# Interface edits in a nanobody designed against an NTF2 domain-containing protein

Target, a eukaryotic NTF2 domain-containing protein: MEEQVEMVGRAFVDHYYHLFDNDRAALSSLYQPTSILTFEGQKIVGVDDISSKLHQLPFDQSKHLISTIDSQPSSSSGGIMVFVSGSLQLPGEEHQLRFSQMFHLIPTPQGSFFVQNDIFRFNYG

Starting nanobody: QVQLVESGGGLVQAGGSLRLSCAASGRIDSSDSMGWFRQAPGKEREFVAVVLGASGSTDYAHSVKGRFTISRDNAKNTVYLQMNSLKPEDTAVYYCAVVLFSRREGAPLYWGQGTQVTVSS

Here is the predicted structure of the unmutated complex.
């Protein structure tokens, strides 16, 4: 039950931010037409609009430094809630931006996962 | 298809050390994550340690932090668990696992058959 959720959550976070920091265009493959991204309160629905939003972010050559990862099963259907806290480091910036991000992962028929819900917030302090 | 074979288990006295190995065969990307779980008699399987494929970062269950070290040899497709300062509470079947987040068919998590570790007082 919960034993695989911990490892899957950590592996997902590793995969997601690796793509974000190194191949941002590939992130579109993680979303589906029903997916919702809320970025700093802006709600965006669907693969094309989410991909466009992520591409527009001024995070070129960014590095996400992950501090904590918490994972929970979300239902009997195999869904996983993943909560991330960390820092975003940008080129030429010595100051890091703290952030939190929540993912709700839903199993696909092929045995992988897609991001149904995605909520991102900078943590101002 | 991924097959995982654990080895290195056995009987050891409390305070002793063991090194577990898990050899993986099949298609594993260097960006895939590998780890260890354990299951004590009458308990649920629990997370022990992970080495993340893309970042190379490691993480541990609180109960083993400071005593266990996970490491990975990508040339051999092998993950290791160095277990030091063993306690009777570490007695369990230890399972290797790999998580495939690439777009592969099937479940994203594969398990080995397990290796028994018994720590006597």
């Amino acid at each position: 039950m919960e034993e695989q959720v911990e490892m899957v959550g950590r592996a997902f976070v590793d995969h997601y931010y690796h793509l974000f920091d190194n191949d941002r265009a590939a992130l579109s493959s993680l979303y589906q037409p029903t997916s919702i991204l809320t970025f700093e309160g802006q709600k965006i629905v669907g693969v094309d609009d989410i991909s466009s939003k992520l591409h527009q972010l001024p995070f070129d050559q960014s590095k996400h430094l992950i501090s904590t990862i918490d994972s929970q099963p979300s239902s009997s259907s195999g869904g996983i809630m993943v909560f991330v806290s960390g820092s975003l480091q940008l080129p030429g910036e010595e100051h890091q931006l703290r952030f939190s991000q929540m993912f709700h992962l839903i199993p696909t028929p092929q045995g992988s996962f897609f991001v149904q819900n995605d909520i991102f917030r900078f943590n101002y302090g | 298809q991924v097959q995982l074979v654990e080895s290195g288990g056995g009987l050891v006295q409390a305070g002793g050390s063991l090194r577990l190995s898990c050899a993986a065969s099949g298609r594993i990307d260097s960006s895939d994550s590998m780890g260890w779980f354990r299951q004590a008699p009458g308990k649920e399987r629990e997370f022990v340690a992970v080495v993340l494929g893309a970042s190379g970062s490691t993480d541990y269950a609180h109960s083993v932090k400071g005593r266990f070290t996970i490491s990975r040899d990508n040339a051999k497709n092998t993950v290791y668990l160095q277990m030091n300062s063993l306690k009777p509470e570490d007695t369990a079947v230890y399972y290797c696992a790999v998580v495939l987040f690439s777009r592969r068919e099937g479940a994203p998590l594969y398990w080995g058959q397990g290796t028994q570790v018994t720590v006597s007082s």

The site centred on a helical stretch of the target from E3 to H18, with F113 on a nearby strand. Nanobody F37, V50, A97 and V99 surrounded target M7, while F101 in CDR3 lay against target A11, F12 and H15. CDR2 formed hydrogen bonds to target D14 and a salt bridge with target R10.

All structures and binding outcomes described here were computed, not measured. Residues are numbered sequentially along each chain, without an antibody scheme. Every edit was made in the nanobody, and each mutant was compared with the working design, the best obtained up to that point.

## 1. A54H

A54H was predicted to strengthen binding and was carried forward. In CDR2, alanine had touched target H18 and hydrogen-bonded through its backbone to target D14. Histidine preserved these contacts, rested against target D14 and H15, and formed a hydrogen bond to H15. The backbone of nanobody G53 also gained a bond to D14. The larger, polar side chain probably helped by reaching partners that a methyl group could not.

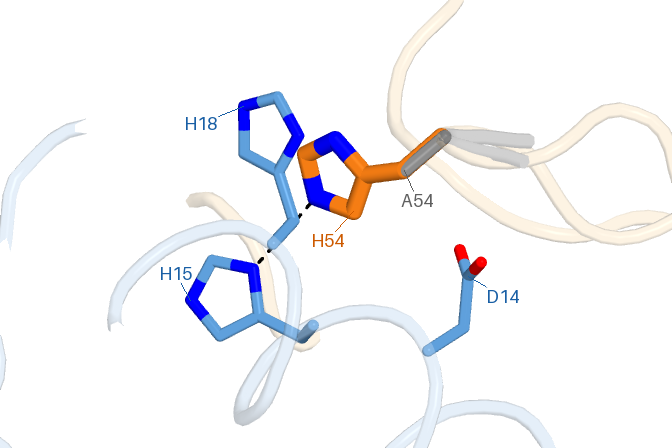
A54H, with the old side chain in gray, the new one in orange and target D14, H15 and H18 in blue. These views use one predicted model apiece and draw its polar contacts as dashes; the text counts only contacts that most of the models share.

## 2. V98K+P108M

The CDR3 pair V98K+P108M was predicted to be neutral and was not kept. Like valine, lysine at 98 only grazed target M7. Proline at 108 had rested on target G111 and F113, whereas methionine met Q110, G111 and S112. The nanobody E105 backbone gained a hydrogen bond to target S112, but nanobody F101 lost contact with target V8 and F113, so gains and losses may have cancelled.

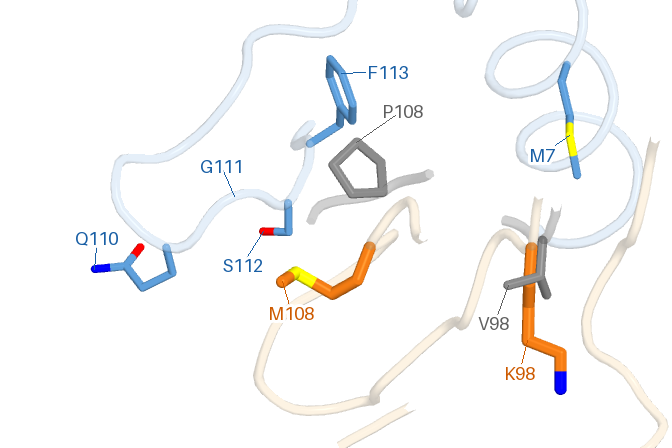
V98K+P108M with target M7, Q110, G111, S112 and F113.

## 3. V99I

V99I was expected to leave affinity about the same, and the working design kept valine. Both side chains at this CDR3 position contacted target M7, V8 and A11, although the mutant lost the bond between nanobody G53 and target D14. This nonpolar patch apparently accommodated an extra carbon without rewarding it.

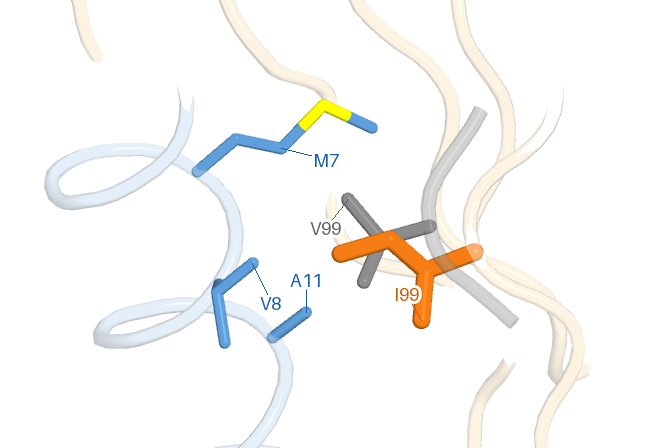
V99I beside target M7, V8 and A11.

## 4. L52F+H54K

L52F+H54K was predicted to weaken binding greatly and was discarded. In CDR2, leucine had lain against target R10 and D14, and histidine had engaged target D14, H15 and H18. The mutant could not be placed reliably on the target, leaving its contacts unknown. Crowding by phenylalanine and loss of the histidine hydrogen bond were both plausible causes, but neither edit was tested alone.

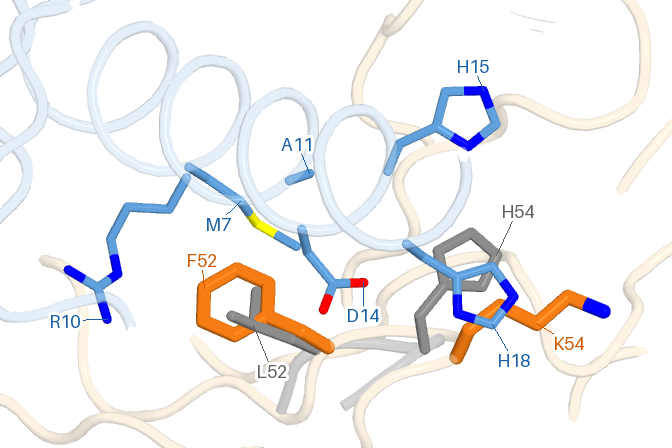
L52F+H54K with target residues including R10, D14, H15 and H18.

## 5. G35R+R104L

G35R+R104L was expected to reduce affinity sharply, so the working design stood. G35 in CDR1 had skirted target M7, and R104 in CDR3 had touched target S29. No dependable model of the mutant complex emerged. A long, charged arginine may have been hard to fit beside the nonpolar cluster around M7, although its effect could not be separated from that of R104L.

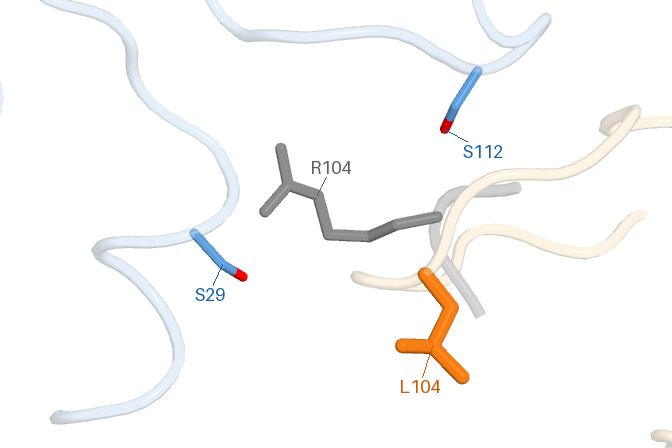
R104L with target S29 and S112.

## 6. P108T

P108T was predicted to boost binding and entered the working design. Threonine exchanged proline's contacts with target G111 and F113 for a hydrogen bond to target S112. Nearby in CDR3, the E105 backbone also bonded to S112, and A107 formed a main-chain hydrogen bond with the backbone of F113. Nanobody G53 lost its bond to target D14, and nanobody F101 parted from target V8 and F113.

The E105 bond had also appeared in the neutral mutant carrying P108M. The threonine hydroxyl and the backbone pairing with the target strand were therefore likelier sources of the gain.

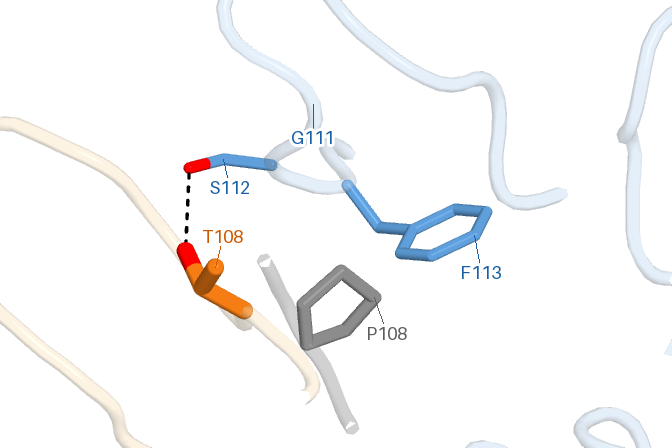
P108T beside target G111, S112 and F113.

## 7. L52R

L52R was predicted to be strongly deleterious and was dropped. Leucine had fitted against target R10 and D14, but the arginine mutant gave no trustworthy binding geometry. Although arginine could in principle pair with D14, its length and positive charge may have been poorly tolerated next to R10.

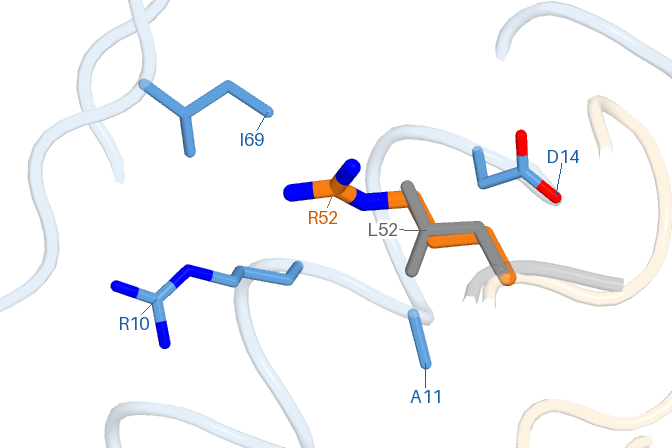
L52R with target R10, A11, D14 and I69.

## 8. G53D

Predicted binding changed little with G53D, which was not retained. Glycine and aspartate at this CDR2 position both made only marginal contact with target D14, perhaps explaining why the like charge carried no evident cost. Nanobody S31 gained a hydrogen bond to target H15 and nanobody L52 reached target A11, while nanobody E105 lost its bond to target S112.

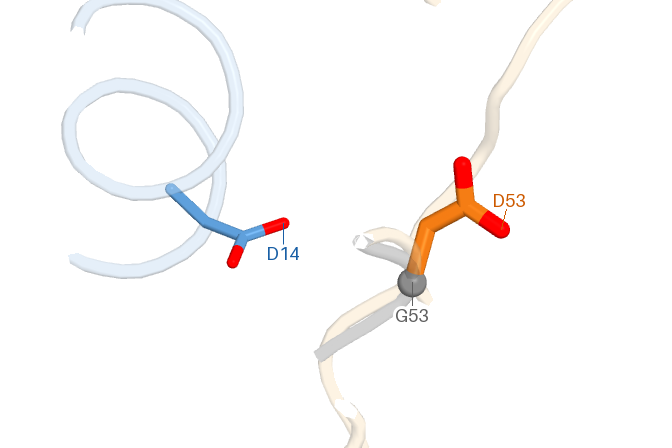
G53D near target D14.

## 9. L52N

L52N was predicted to diminish binding, and leucine stayed. Asparagine maintained the contact with target D14 but lost that with target R10. Together with L52R, this suggested that position 52 favored a moderately sized nonpolar side chain able to lie along the hydrocarbon portion of R10.

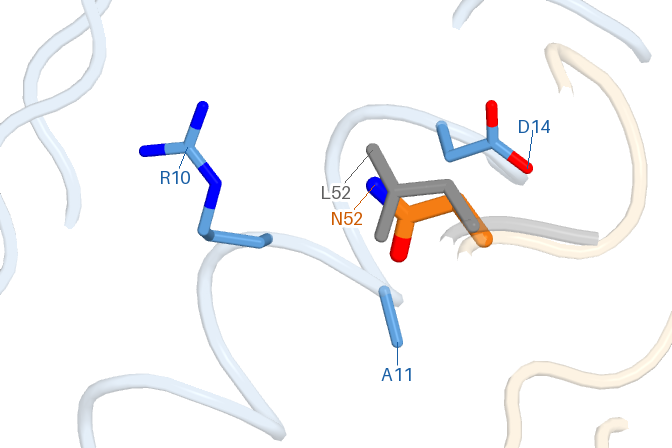
L52N beside target R10, A11 and D14.

## 10. S55G+G106M

S55G+G106M was expected to reduce affinity substantially and was set aside. In CDR2, serine had hydrogen-bonded to target D14 through both backbone and side chain, whereas glycine made no lasting contact. In CDR3, methionine settled against target S112, F113 and F114, a strand that glycine had hardly reached. Nanobody F47 lost contact with target E6, and nanobody E105 lost its bond to S112. Losing the D14 bonds may have outweighed the new contacts, but methionine could also have contributed by shifting CDR3.

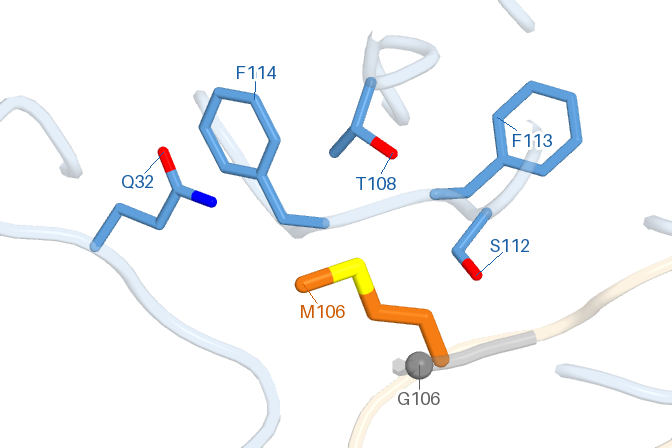
G106M with target Q32, T108, S112, F113 and F114.

## 11. G106P+A107I

G106P+A107I was expected to enhance affinity, and both CDR3 edits were adopted. Glycine had only brushed target S112 and F113, while proline contacted target L30. Isoleucine retained alanine's backbone pairing with F113 and nestled among target F12, L30, L105 and F113. The bond from nanobody E105 to S112 disappeared. Filling this hydrophobic patch was a plausible benefit, as was stiffening of the loop by proline, but the two contributions were not separated.

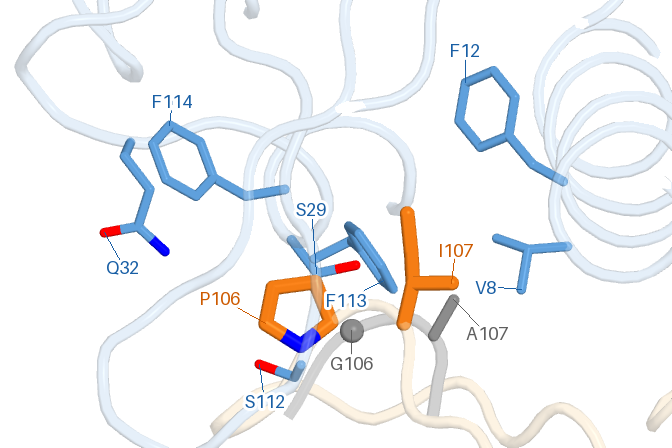
G106P+A107I with target residues including V8, F12, S29, S112 and F113.

## 12. V98S

V98S was predicted to be neutral, leaving the working design unchanged. Serine, like valine, remained at the fringe of target M7. Nanobody D59 no longer sat close to the similarly charged target E6, without evident benefit. As with the earlier lysine, the side chain at 98 seemed to contribute little to the interface.

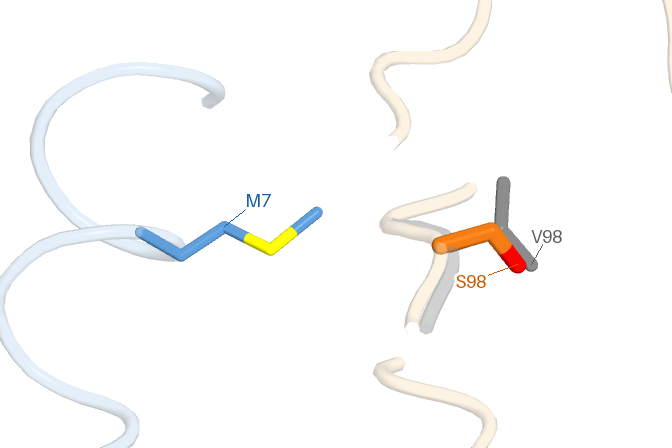
V98S near target M7.

## 13. R104E+E105L

R104E+E105L was predicted to be beneficial, and this mutant became the working design. In this CDR3 background, neither arginine nor glutamate at 104 held a persistent target contact. Leucine at 105 lay against target Q110 and S112, which glutamate had scarcely touched. The nanobody I107 backbone gained a hydrogen bond to S112, while nanobody P106 left target L30. A closer fit along the target loop and strand may have accounted for the gain, though an effect of reversing the charge at 104 could not be excluded.

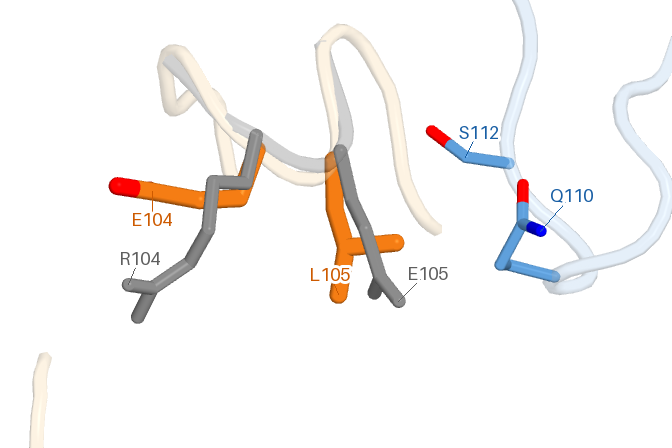
R104E+E105L with target Q110 and S112.

## 14. G35S+F101Y

G35S+F101Y was predicted to weaken binding and was not carried forward. Serine in CDR1 made fuller contact with target M7 than glycine had, but nanobody F47 and A97 both lost M7, and F47 also lost target E6. Tyrosine in CDR3 stayed against target H15 and hydrogen-bonded to the backbone of target A11, yet gave up phenylalanine's nonpolar contacts with target A11 and F12. Either added hydroxyl could have disturbed this closely fitted, largely hydrophobic region.

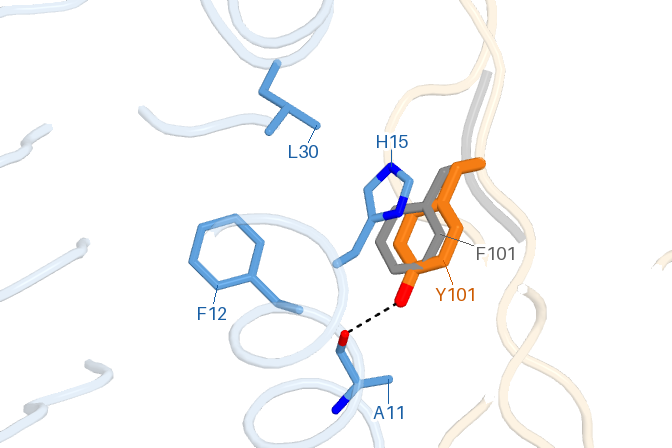
F101Y with target A11, F12, H15 and L30.

## 15. D59P

D59P was expected to have little effect on affinity, and aspartate was retained. This CDR2 aspartate had formed a salt bridge with target R10 while lying near the negatively charged target E6. Proline still touched R10 but had neither electrostatic interaction, so relief of the repulsion may have offset the lost attraction.

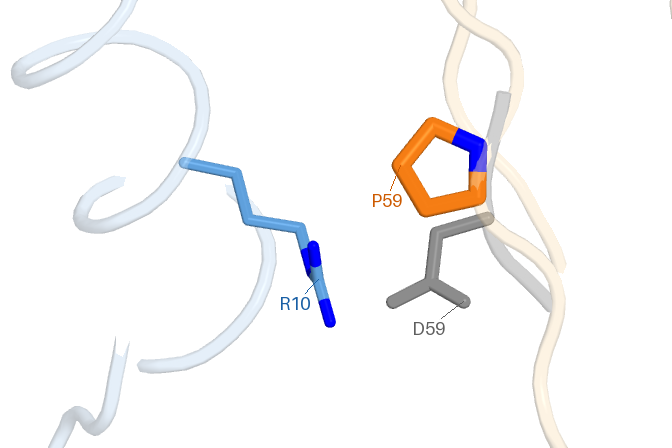
D59P beside target R10.

## 16. S55T

S55T was predicted to leave binding essentially unchanged and was not adopted. Threonine reproduced serine's backbone and side-chain hydrogen bonds to target D14, suggesting that either small hydroxyl residue suited this CDR2 position.

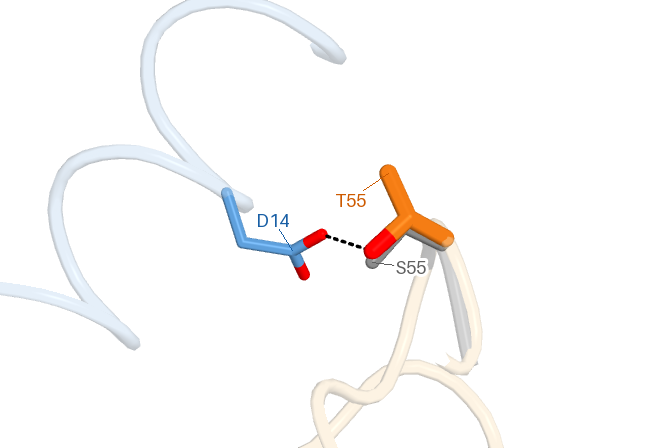
S55T beside target D14.

## The best design and what the predictions favor

The best design carried A54H+R104E+E105L+G106P+A107I+P108T. It was predicted to bind far more strongly than the starting nanobody, and its interface was modelled with confidence.

Final nanobody: QVQLVESGGGLVQAGGSLRLSCAASGRIDSSDSMGWFRQAPGKEREFVAVVLGHSGSTDYAHSVKGRFTISRDNAKNTVYLQMNSLKPEDTAVYYCAVVLFSRELPITLYWGQGTQVTVSS

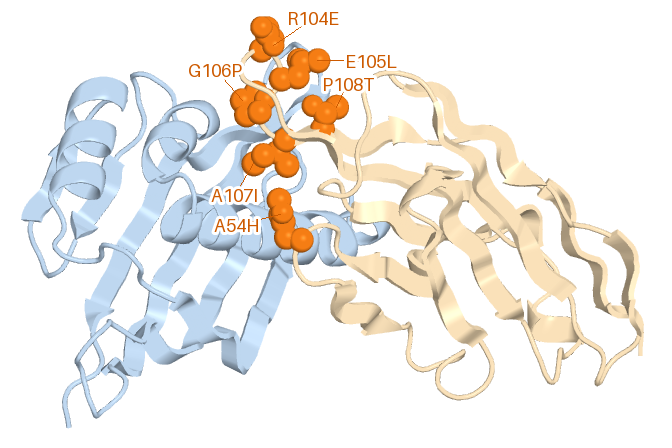
The whole final complex, with the target in pale blue, the nanobody in pale orange and side chains that differ from the start as orange spheres.

On the target helix, the predictions favor a nonpolar cover over M7, V8, A11 and F12, supplied by nanobody F37, F47, V50, A97, V99, F101 and L109. Toward target R10, D14, H15 and H18, they favor a CDR2 with leucine at 52, histidine at 54 and serine or threonine at 55.

Along target Q110 to F113, they favor a CDR3 that pairs with the strand through its backbone and offers a threonine hydroxyl at 108. Hydrophobic side chains at nanobody 105 and 107 also appear suitable, the latter reaching target F12, L30, L105 and F113, although each arrived with a neighboring edit.

The predictions argue against arginine or asparagine at nanobody 52. Paired edits also suggest caution about enlarging G35, making F101 more polar, removing the hydroxyl at 55 or combining an aromatic residue at 52 with lysine at 54. Nanobody positions 53, 59, 98 and 99 tolerated the replacements tried, with no predicted gain.